Q: How does the starting nanobody sit on its target, an adenylate cyclase from Eubacteriales?

Target: MEIERKYLITQPPAGYSSHPYHFIEQGYLSTEPVVRVRREDDVFYLTYKSKGLLEREEYNLPLTRESYEHLIKKADGHILTKRRYLIPLEDSGHLTIELDVFEGRFKGLVLAEVEFPEREEAERFIPPSWFGEDVTFSGDYQNSRLSRLP

Starting nanobody: QVQLVETGGGLVQPGGSLRLSCTASWFVIQFLWLNWVRQAPGKGLEWLSGINQKGTTKYYADSVKGRFTISRDNAKNTLYLQMNSLQPDDTAVYFCAKSPPYGPELKEKSYDDIWGQGTQVTVSS

Predicted complex (target, then binder):
């Protein structure tokens, strides 16, 4: 089960790029339900996600590089690329901000995602002041939706 | 390659009007906060106006408030600046930009900014 909140970021904090990051490339074989193949650095996954905005079932299955390269060619829509910076959330001790800096077709788009162990913590979460609009419930900022934009 | 391209500049008489367009190629603007900025000869960058991703929130520098109107058409991947009542001191190169800082706190260009090449506006009789 994945529980996450998502925020649009207009100005990330100074020094964000000094944090560790993963390079992510991904494409969608299906968007309802989500069936996605993703490269994260040199690790490859197939992911299933159920319907939902705040909370979704998520299953990840490992792929080889060869199987990823085969499957990504079958993706519908746009292939998404981004750098995901991992920034500890200062006050929590257990939460990490995933700061996604998009490339290519969505260059300039920056989203912050925070994943929670429990729904109640997600619902009471107070974001840092540099977080922008909460877009968790809009649906327009799900990567699966972005992949299908014209 | 990702780029913003400004058009609509030119020579205009004092009191005249121009409409600038800024079109994105190879990327979409529909999720971005966008700005107009100008640079007069021999001067630094001056922020003029900003608009949020949906076009519902708009900001203007005092120097252009009431004369300039920012707008966007996300379906056409284009940002606009309608400039009315132009005066000689509006002469500058005008840029559109994706930049985190909007409002009077104009910042220098950074790596994660996207800027156009600019279009010249000259106000002269």
């Amino acid at each position: 089960m994945e529980i996450e909140r998502k925020y649009l970021i207009t100005q990330p904090p100074a020094g964000y790029s000094s944090h560790p990051y993963h390079f992510i490339e991904q494409g969608y074989l299906s968007t309802e339900p989500v069936v996605r193949v993703r490269r994260e650095d040199d690790v490859f996954y197939l992911t299933y996600k159920s319907k939902g905005l705040l909370e979704r079932e998520e299953y990840n299955l490992p792929l080889t590089r060869e199987s990823y390269e085969h499957l990504i060619k079958k993706a519908d829509g746009h292939i998404l690329t981004k750098r995901r910076y991992l920034i500890p959330l200062e006050d929590s001790g257990h939460l990490t901000i995933e700061l996604d800096v998009f490339e290519g077709r969505f260059k300039g788009l920056v989203l912050a995602e925070v994943e929670f162990p429990e729904r109640e913590e997600a619902e009471r979460f107070i974001p840092p002041s540099w977080f922008g609009e909460d877009v968790t419930f809009s649906g327009d900022y799900q990567n699966s939706r972005l992949s299908r934009l014209p | 390659q990702v780029q913003l391209v400004e058009t609509g500049g030119g020579l205009v008489q004092p009191g005249g009007s121009l409409r600038l367009s800024c079109t994105a190629s190879w990327f979409v603007i529909q999720f971005l906060w966008l700005n107009w900025v100008r640079q007069a000869p021999g001067k630094g960058l001056e922020w003029l106006s900003g608009i949020n991703q949906k076009g519902t929130t708009k900001y203007y520098a005092d120097s252009v408030k009431g004369r300039f109107t920012i707008s966007r058409d996300n379906a056409k991947n284009t940002l606009y600046l309608q400039m009315n009542s132009l005066q000689p001191d509006d002469t500058a190169v005008y840029f559109c930009a994706k930049s985190p800082p909007y409002g009077p706190e104009l910042k220098e260009k950074s790596y994660d900014d996207i800027w156009g090449q600019g279009t010249q506006v000259t106000v002269s009789s």

A: The structures and the effects of each substitution are inferred by computation rather than measured. Numbering runs sequentially along each chain, without an antibody scheme.

CDR1 supplies much of the interface. Its Phe31 nestles among target Phe106, Leu109, Tyr141, Leu146 and Leu149, while its Val28 forms a backbone-to-backbone hydrogen bond with target Arg105. Binder Phe27, Leu32 and Trp33 add packing. In CDR2, Gln53 hydrogen-bonds to target Glu133, and CDR3 rests against target Gln11, Lys107 and Gly108.

Q: In the first trial, is leucine in place of binder Val28, with isoleucine in place of Lys98, bad news for binding?

A: Yes, predicted binding suffers. Val28 lies against target Arg105 and Phe106, and Lys98 against target Gly108. The variant has no reliable placement, so neither substitution can be singled out. The start remains the incumbent, the design to beat.

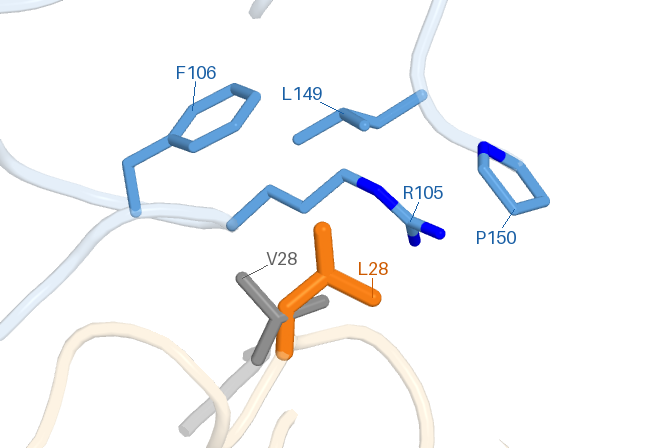
Leucine (orange) in place of binder Val28 (gray), with target Arg105, Phe106 and Leu149 in blue. Dashes in these pictures mark polar contacts in a single prediction; the description keeps to bonds found in a majority of the models.

Q: Is proline in place of Val28, with leucine in place of Phe31, expected to increase affinity?

A: No, a decrease is expected. The new pose is uncertain, but proline lacks an amide hydrogen and could disturb the backbone bond to target Arg105. Leucine may also fill the target's hydrophobic patch less fully than a phenyl ring.

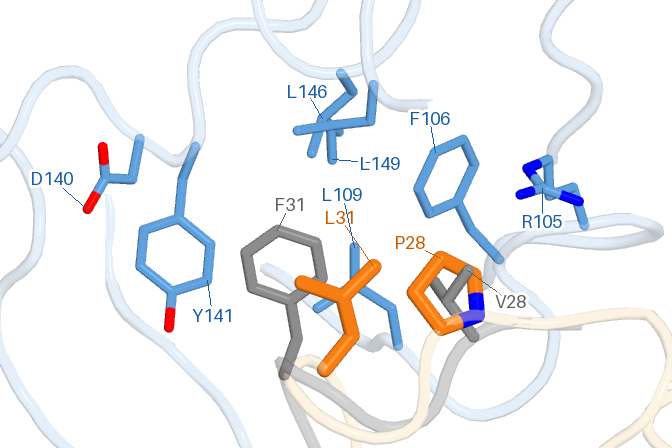
Proline and leucine in place of binder Val28 and Phe31, overlaid on the incumbent's pose, with target Arg105, Phe106 and Tyr141.

Q: With alanine in place of Gln53 and serine in place of Pro100, is the binder stronger or weaker?

A: Weaker, by prediction, and its placement is unclear. Alanine cannot keep glutamine's side-chain hydrogen bond to target Glu133, and serine removes a rigid ring beside target Gln11. Either could matter.

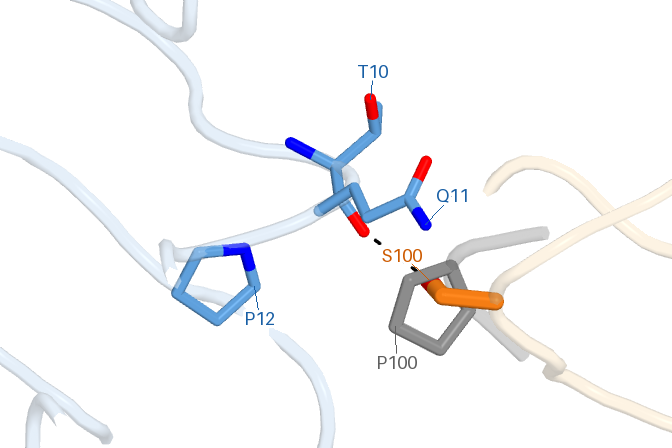
Serine in place of binder Pro100, with target Thr10, Gln11 and Pro12.

Q: Would alanine in place of Tyr111 and phenylalanine in place of Asp112 tighten or loosen the grip?

A: Loosen it, as modelled. Tyr111 has no lasting target contact, and Asp112 only grazes target Tyr16. With no dependable pose for the variant, these contacts do not explain the loss.

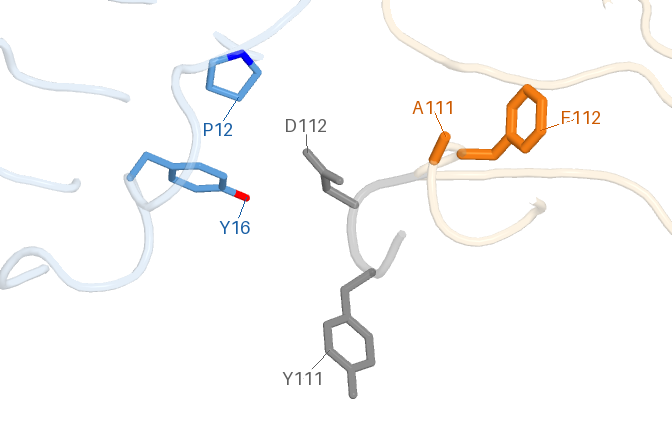
Alanine and phenylalanine in place of binder Tyr111 and Asp112, overlaid on the incumbent's pose, with target Pro12 and Tyr16.

Q: Would tyrosine in place of Trp26 and isoleucine in place of Pro100 improve on the incumbent?

A: Yes, an improvement is predicted, and both carry forward. Tyr26 brushes target Gly104 and Arg105 just as tryptophan does, and Ile100 takes over proline's contact with target Gln11. Elsewhere, binder Lys54 gains a salt bridge to target Glu133. That charge pairing may contribute, though it cannot be traced to either substitution.

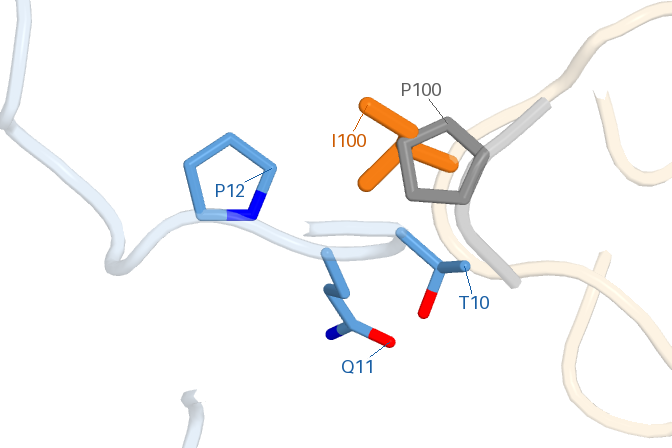
Isoleucine in place of binder Pro100, with target Thr10, Gln11 and Pro12.

Q: Is asparagine in place of Phe31, with proline in place of Leu32, bad news?

A: Yes, predicted binding suffers badly, and no clear pose emerges. Asparagine is small and polar, probably a poor match for the nonpolar target surface around binder Phe31. Proline removes the leucine resting on target Gly108 and may distort CDR1.

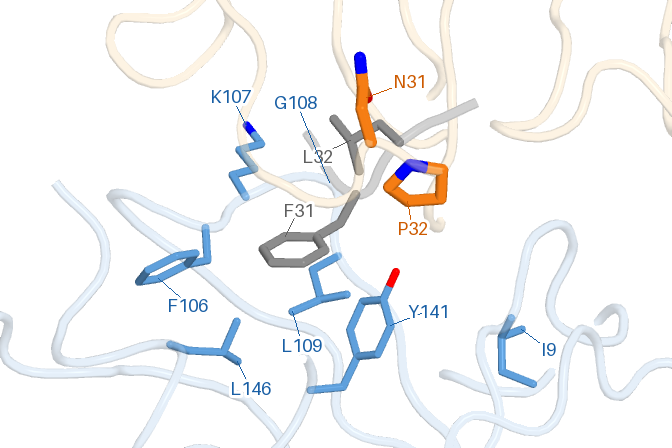
Asparagine and proline in place of binder Phe31 and Leu32, with target Phe106, Gly108, Leu109 and Tyr141.

Q: Should affinity rise with isoleucine in place of Leu32 and glycine in place of Asp112?

A: No, it is expected to fall. In this incumbent, Asp112 hydrogen-bonds to target Tyr16, and glycine has no side chain to do that. Isoleucine branches nearer the backbone than leucine and may fit target Gly108 less well. The variant's pose is too doubtful to confirm either idea.

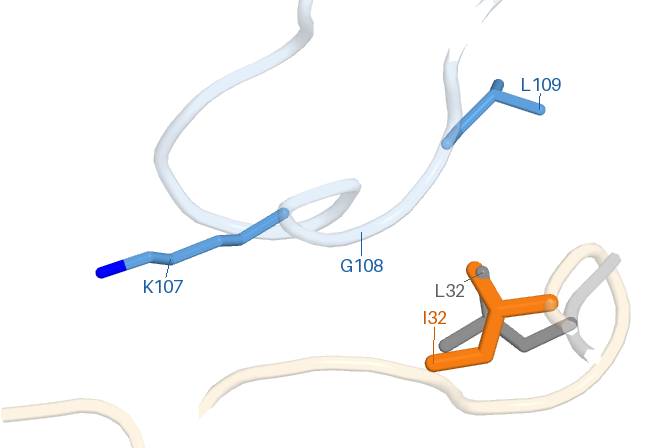
Isoleucine in place of binder Leu32, with target Lys107, Gly108 and Leu109.

Q: Do tyrosine in place of Phe27 and phenylalanine in place of Trp33 make a stronger or weaker binder?

A: A weaker one is predicted, with no settled placement. Phe27 leans on target Arg105, and Trp33 on target Thr10. Both positions stay aromatic, so the added hydroxyl or the smaller ring may be enough to upset the fit.

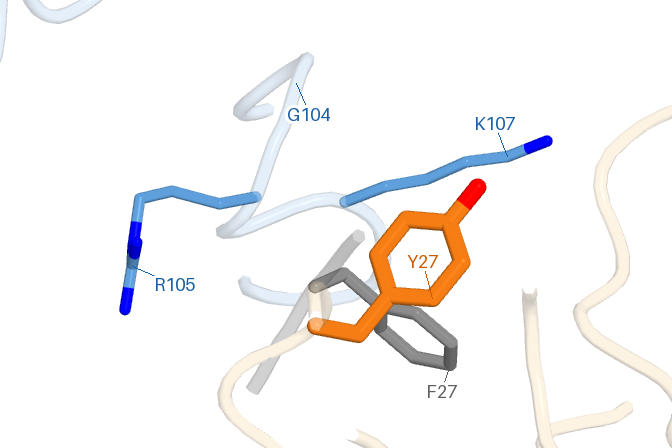
Tyrosine in place of binder Phe27, with target Gly104, Arg105 and Lys107.

Q: Would arginine in place of Gln53 and serine in place of Ile100 tighten or loosen the hold?

A: The modelled hold loosens greatly. Gln53 bonds to target Glu133, and Ile100 touches target Gln11. Arginine could in principle pair with the glutamate, but no trustworthy pose supports that. Its length may be awkward, or serine may alter CDR3.

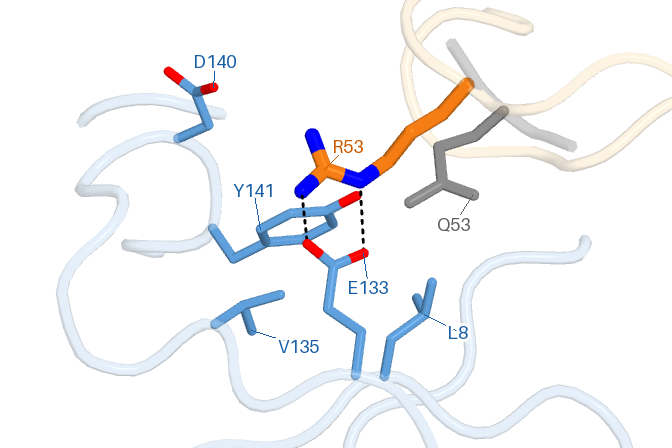
Arginine in place of binder Gln53, with target Leu8, Glu133 and Asp140.

Q: Would switching to leucine in place of Gln53 and serine in place of Lys54 be an improvement?

A: No, a large setback is predicted. Together they remove the side chains that give target Glu133 its hydrogen bond and salt bridge. Leaving that carboxylate without partners is a plausible cause, although the variant cannot be placed reliably.

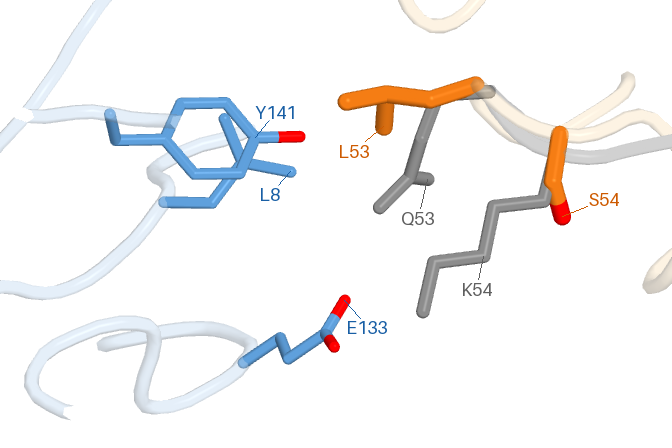
Leucine and serine in place of binder Gln53 and Lys54, with target Leu8, Glu133 and Tyr141.

Q: Does tyrosine in place of Phe27, with glutamine in place of Val28, spell trouble?

A: Yes, computed binding drops sharply, leaving the pose unresolved. Both original residues lie against target Arg105, and Val28 also meets target Phe106, whose ring may suit polar glutamine poorly. Tyr27 now appears in two losing trials, but never alone.

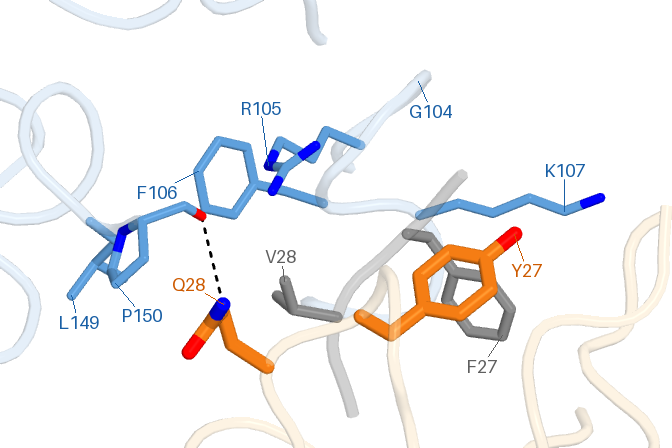
Tyrosine and glutamine in place of binder Phe27 and Val28, with target Arg105, Phe106 and Leu149.

Q: Is proline in place of Ile100, with phenylalanine in place of Asp112, expected to raise affinity?

A: No, a large decrease is expected, with no convincing pose. Proline restores the starting residue beside target Gln11, while phenylalanine gives up aspartate's hydrogen bond to target Tyr16. Each trial replacing Asp112 so far loses, which suggests that a small polar partner helps there.

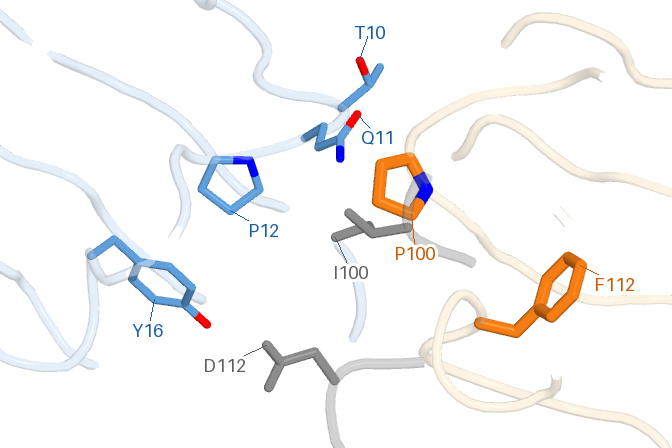
Proline and phenylalanine in place of binder Ile100 and Asp112, with target Gln11 and Tyr16.

Q: With leucine in place of Val28 and threonine in place of Ile100, would you call the binder stronger or weaker?

A: Stronger, by prediction, and this becomes the incumbent. Leu28 keeps valine's backbone bond and packing at target Arg105 and its contact with Phe106, and also reaches target Leu149. Thr100 has no steady contact, losing isoleucine's with target Gln11.

Leucine's longer reach is a plausible explanation, though the trial does not isolate it. The result also casts suspicion on isoleucine in place of Lys98, leucine's companion in the first trial.

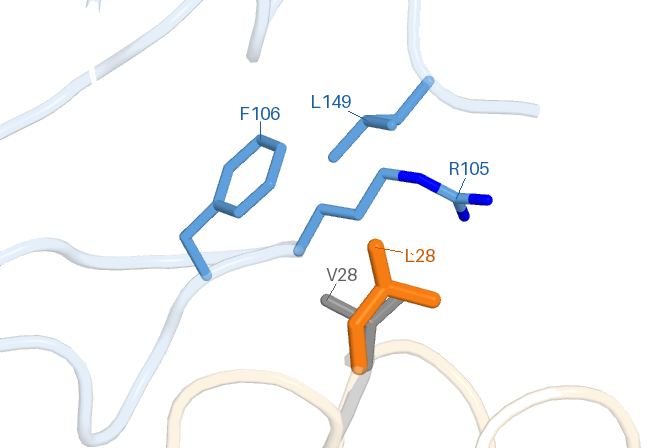
Leucine in place of binder Val28, with target Arg105, Phe106 and Leu149.

Q: Would glycine in place of Tyr26 and isoleucine in place of Leu28 tighten or loosen the grip?

A: Neither, as modelled, so the incumbent stays. Gly26 skims target Gly104 and Arg105 as tyrosine does, suggesting that the ring is dispensable. Ile28 keeps the backbone bond and most of the packing but loses target Leu149. That contact may therefore be worth little, unless glycine offsets its loss.

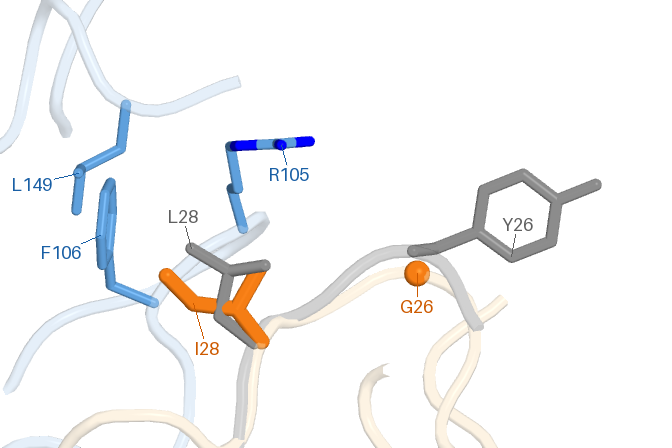
Glycine and isoleucine in place of binder Tyr26 and Leu28, with target Arg105, Phe106 and Leu149.

Q: Would phenylalanine in place of Tyr102 and aspartate in place of Tyr111 improve on the incumbent?

A: Yes, a large improvement is predicted, and both are kept. Tyr102 scarcely reaches target Gln11, whereas Phe102 makes a backbone hydrogen bond to it. Neither residue at binder position 111 holds a steady target contact. Because the new bond involves backbone, CDR3 may be settling differently, and either substitution could cause that.

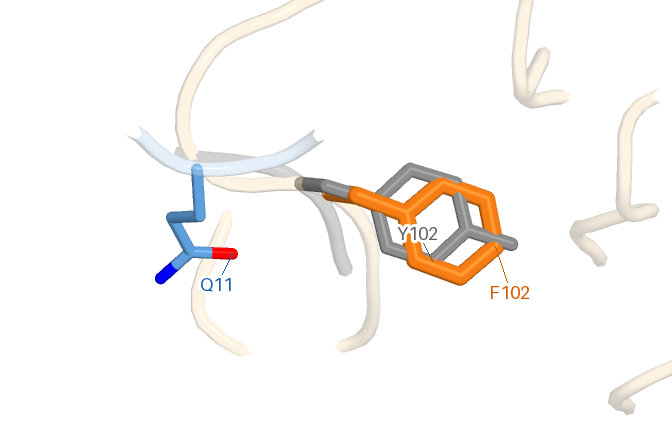
Phenylalanine in place of binder Tyr102, with target Gln11.

Q: Which design ranks highest overall?

A: That last variant, which has a confidently modelled interface and is predicted to bind far better than the start. It carries Tyr26, Leu28, Thr100, Phe102 and Asp111.

Its sequence: QVQLVETGGGLVQPGGSLRLSCTASYFLIQFLWLNWVRQAPGKGLEWLSGINQKGTTKYYADSVKGRFTISRDNAKNTLYLQMNSLQPDDTAVYFCAKSTPFGPELKEKSDDDIWGQGTQVTVSS

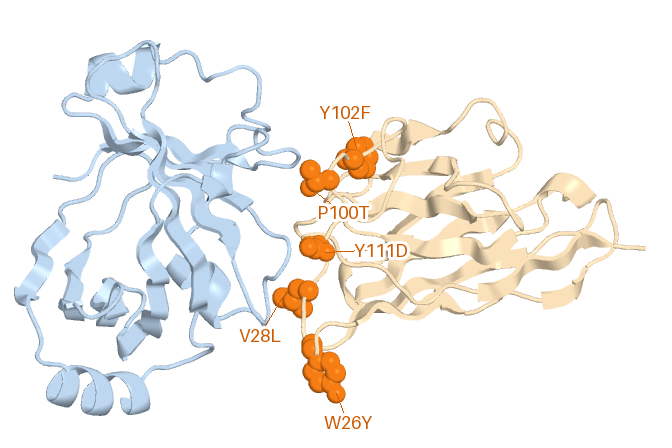
The whole final complex, with the target pale blue, the binder pale orange and side chains that differ from the start as orange spheres.

Q: What does this target want from a binder?

A: The predictions favor a hydrophobic CDR1. Binder Phe31 covers the target patch of Phe106, Leu109, Tyr141, Leu146 and Leu149. Binder position 28 suits an aliphatic residue such as leucine or isoleucine, with its backbone bonded to target Arg105. Around these, the favored binders keep Phe27, Leu32 and Trp33, while position 26 seems tolerant.

They also favor polar partners for target Glu133, supplied by binder Gln53 and perhaps Lys54, whose salt bridge is not evident in the final design. In CDR3, they favor Lys98 against target Gly108 and a backbone bond from Phe102 to target Gln11. Binder positions 100 and 111 need no steady contact.

Because the substitutions come in pairs, the warnings are tentative. The predictions disfavor proline or polar replacements at the hydrophobic CDR1 contacts, altered rings at binder positions 27 and 33, serine at 100, and replacing Gln53 or Asp112, even though Asp112 is not among the final design's firm contacts.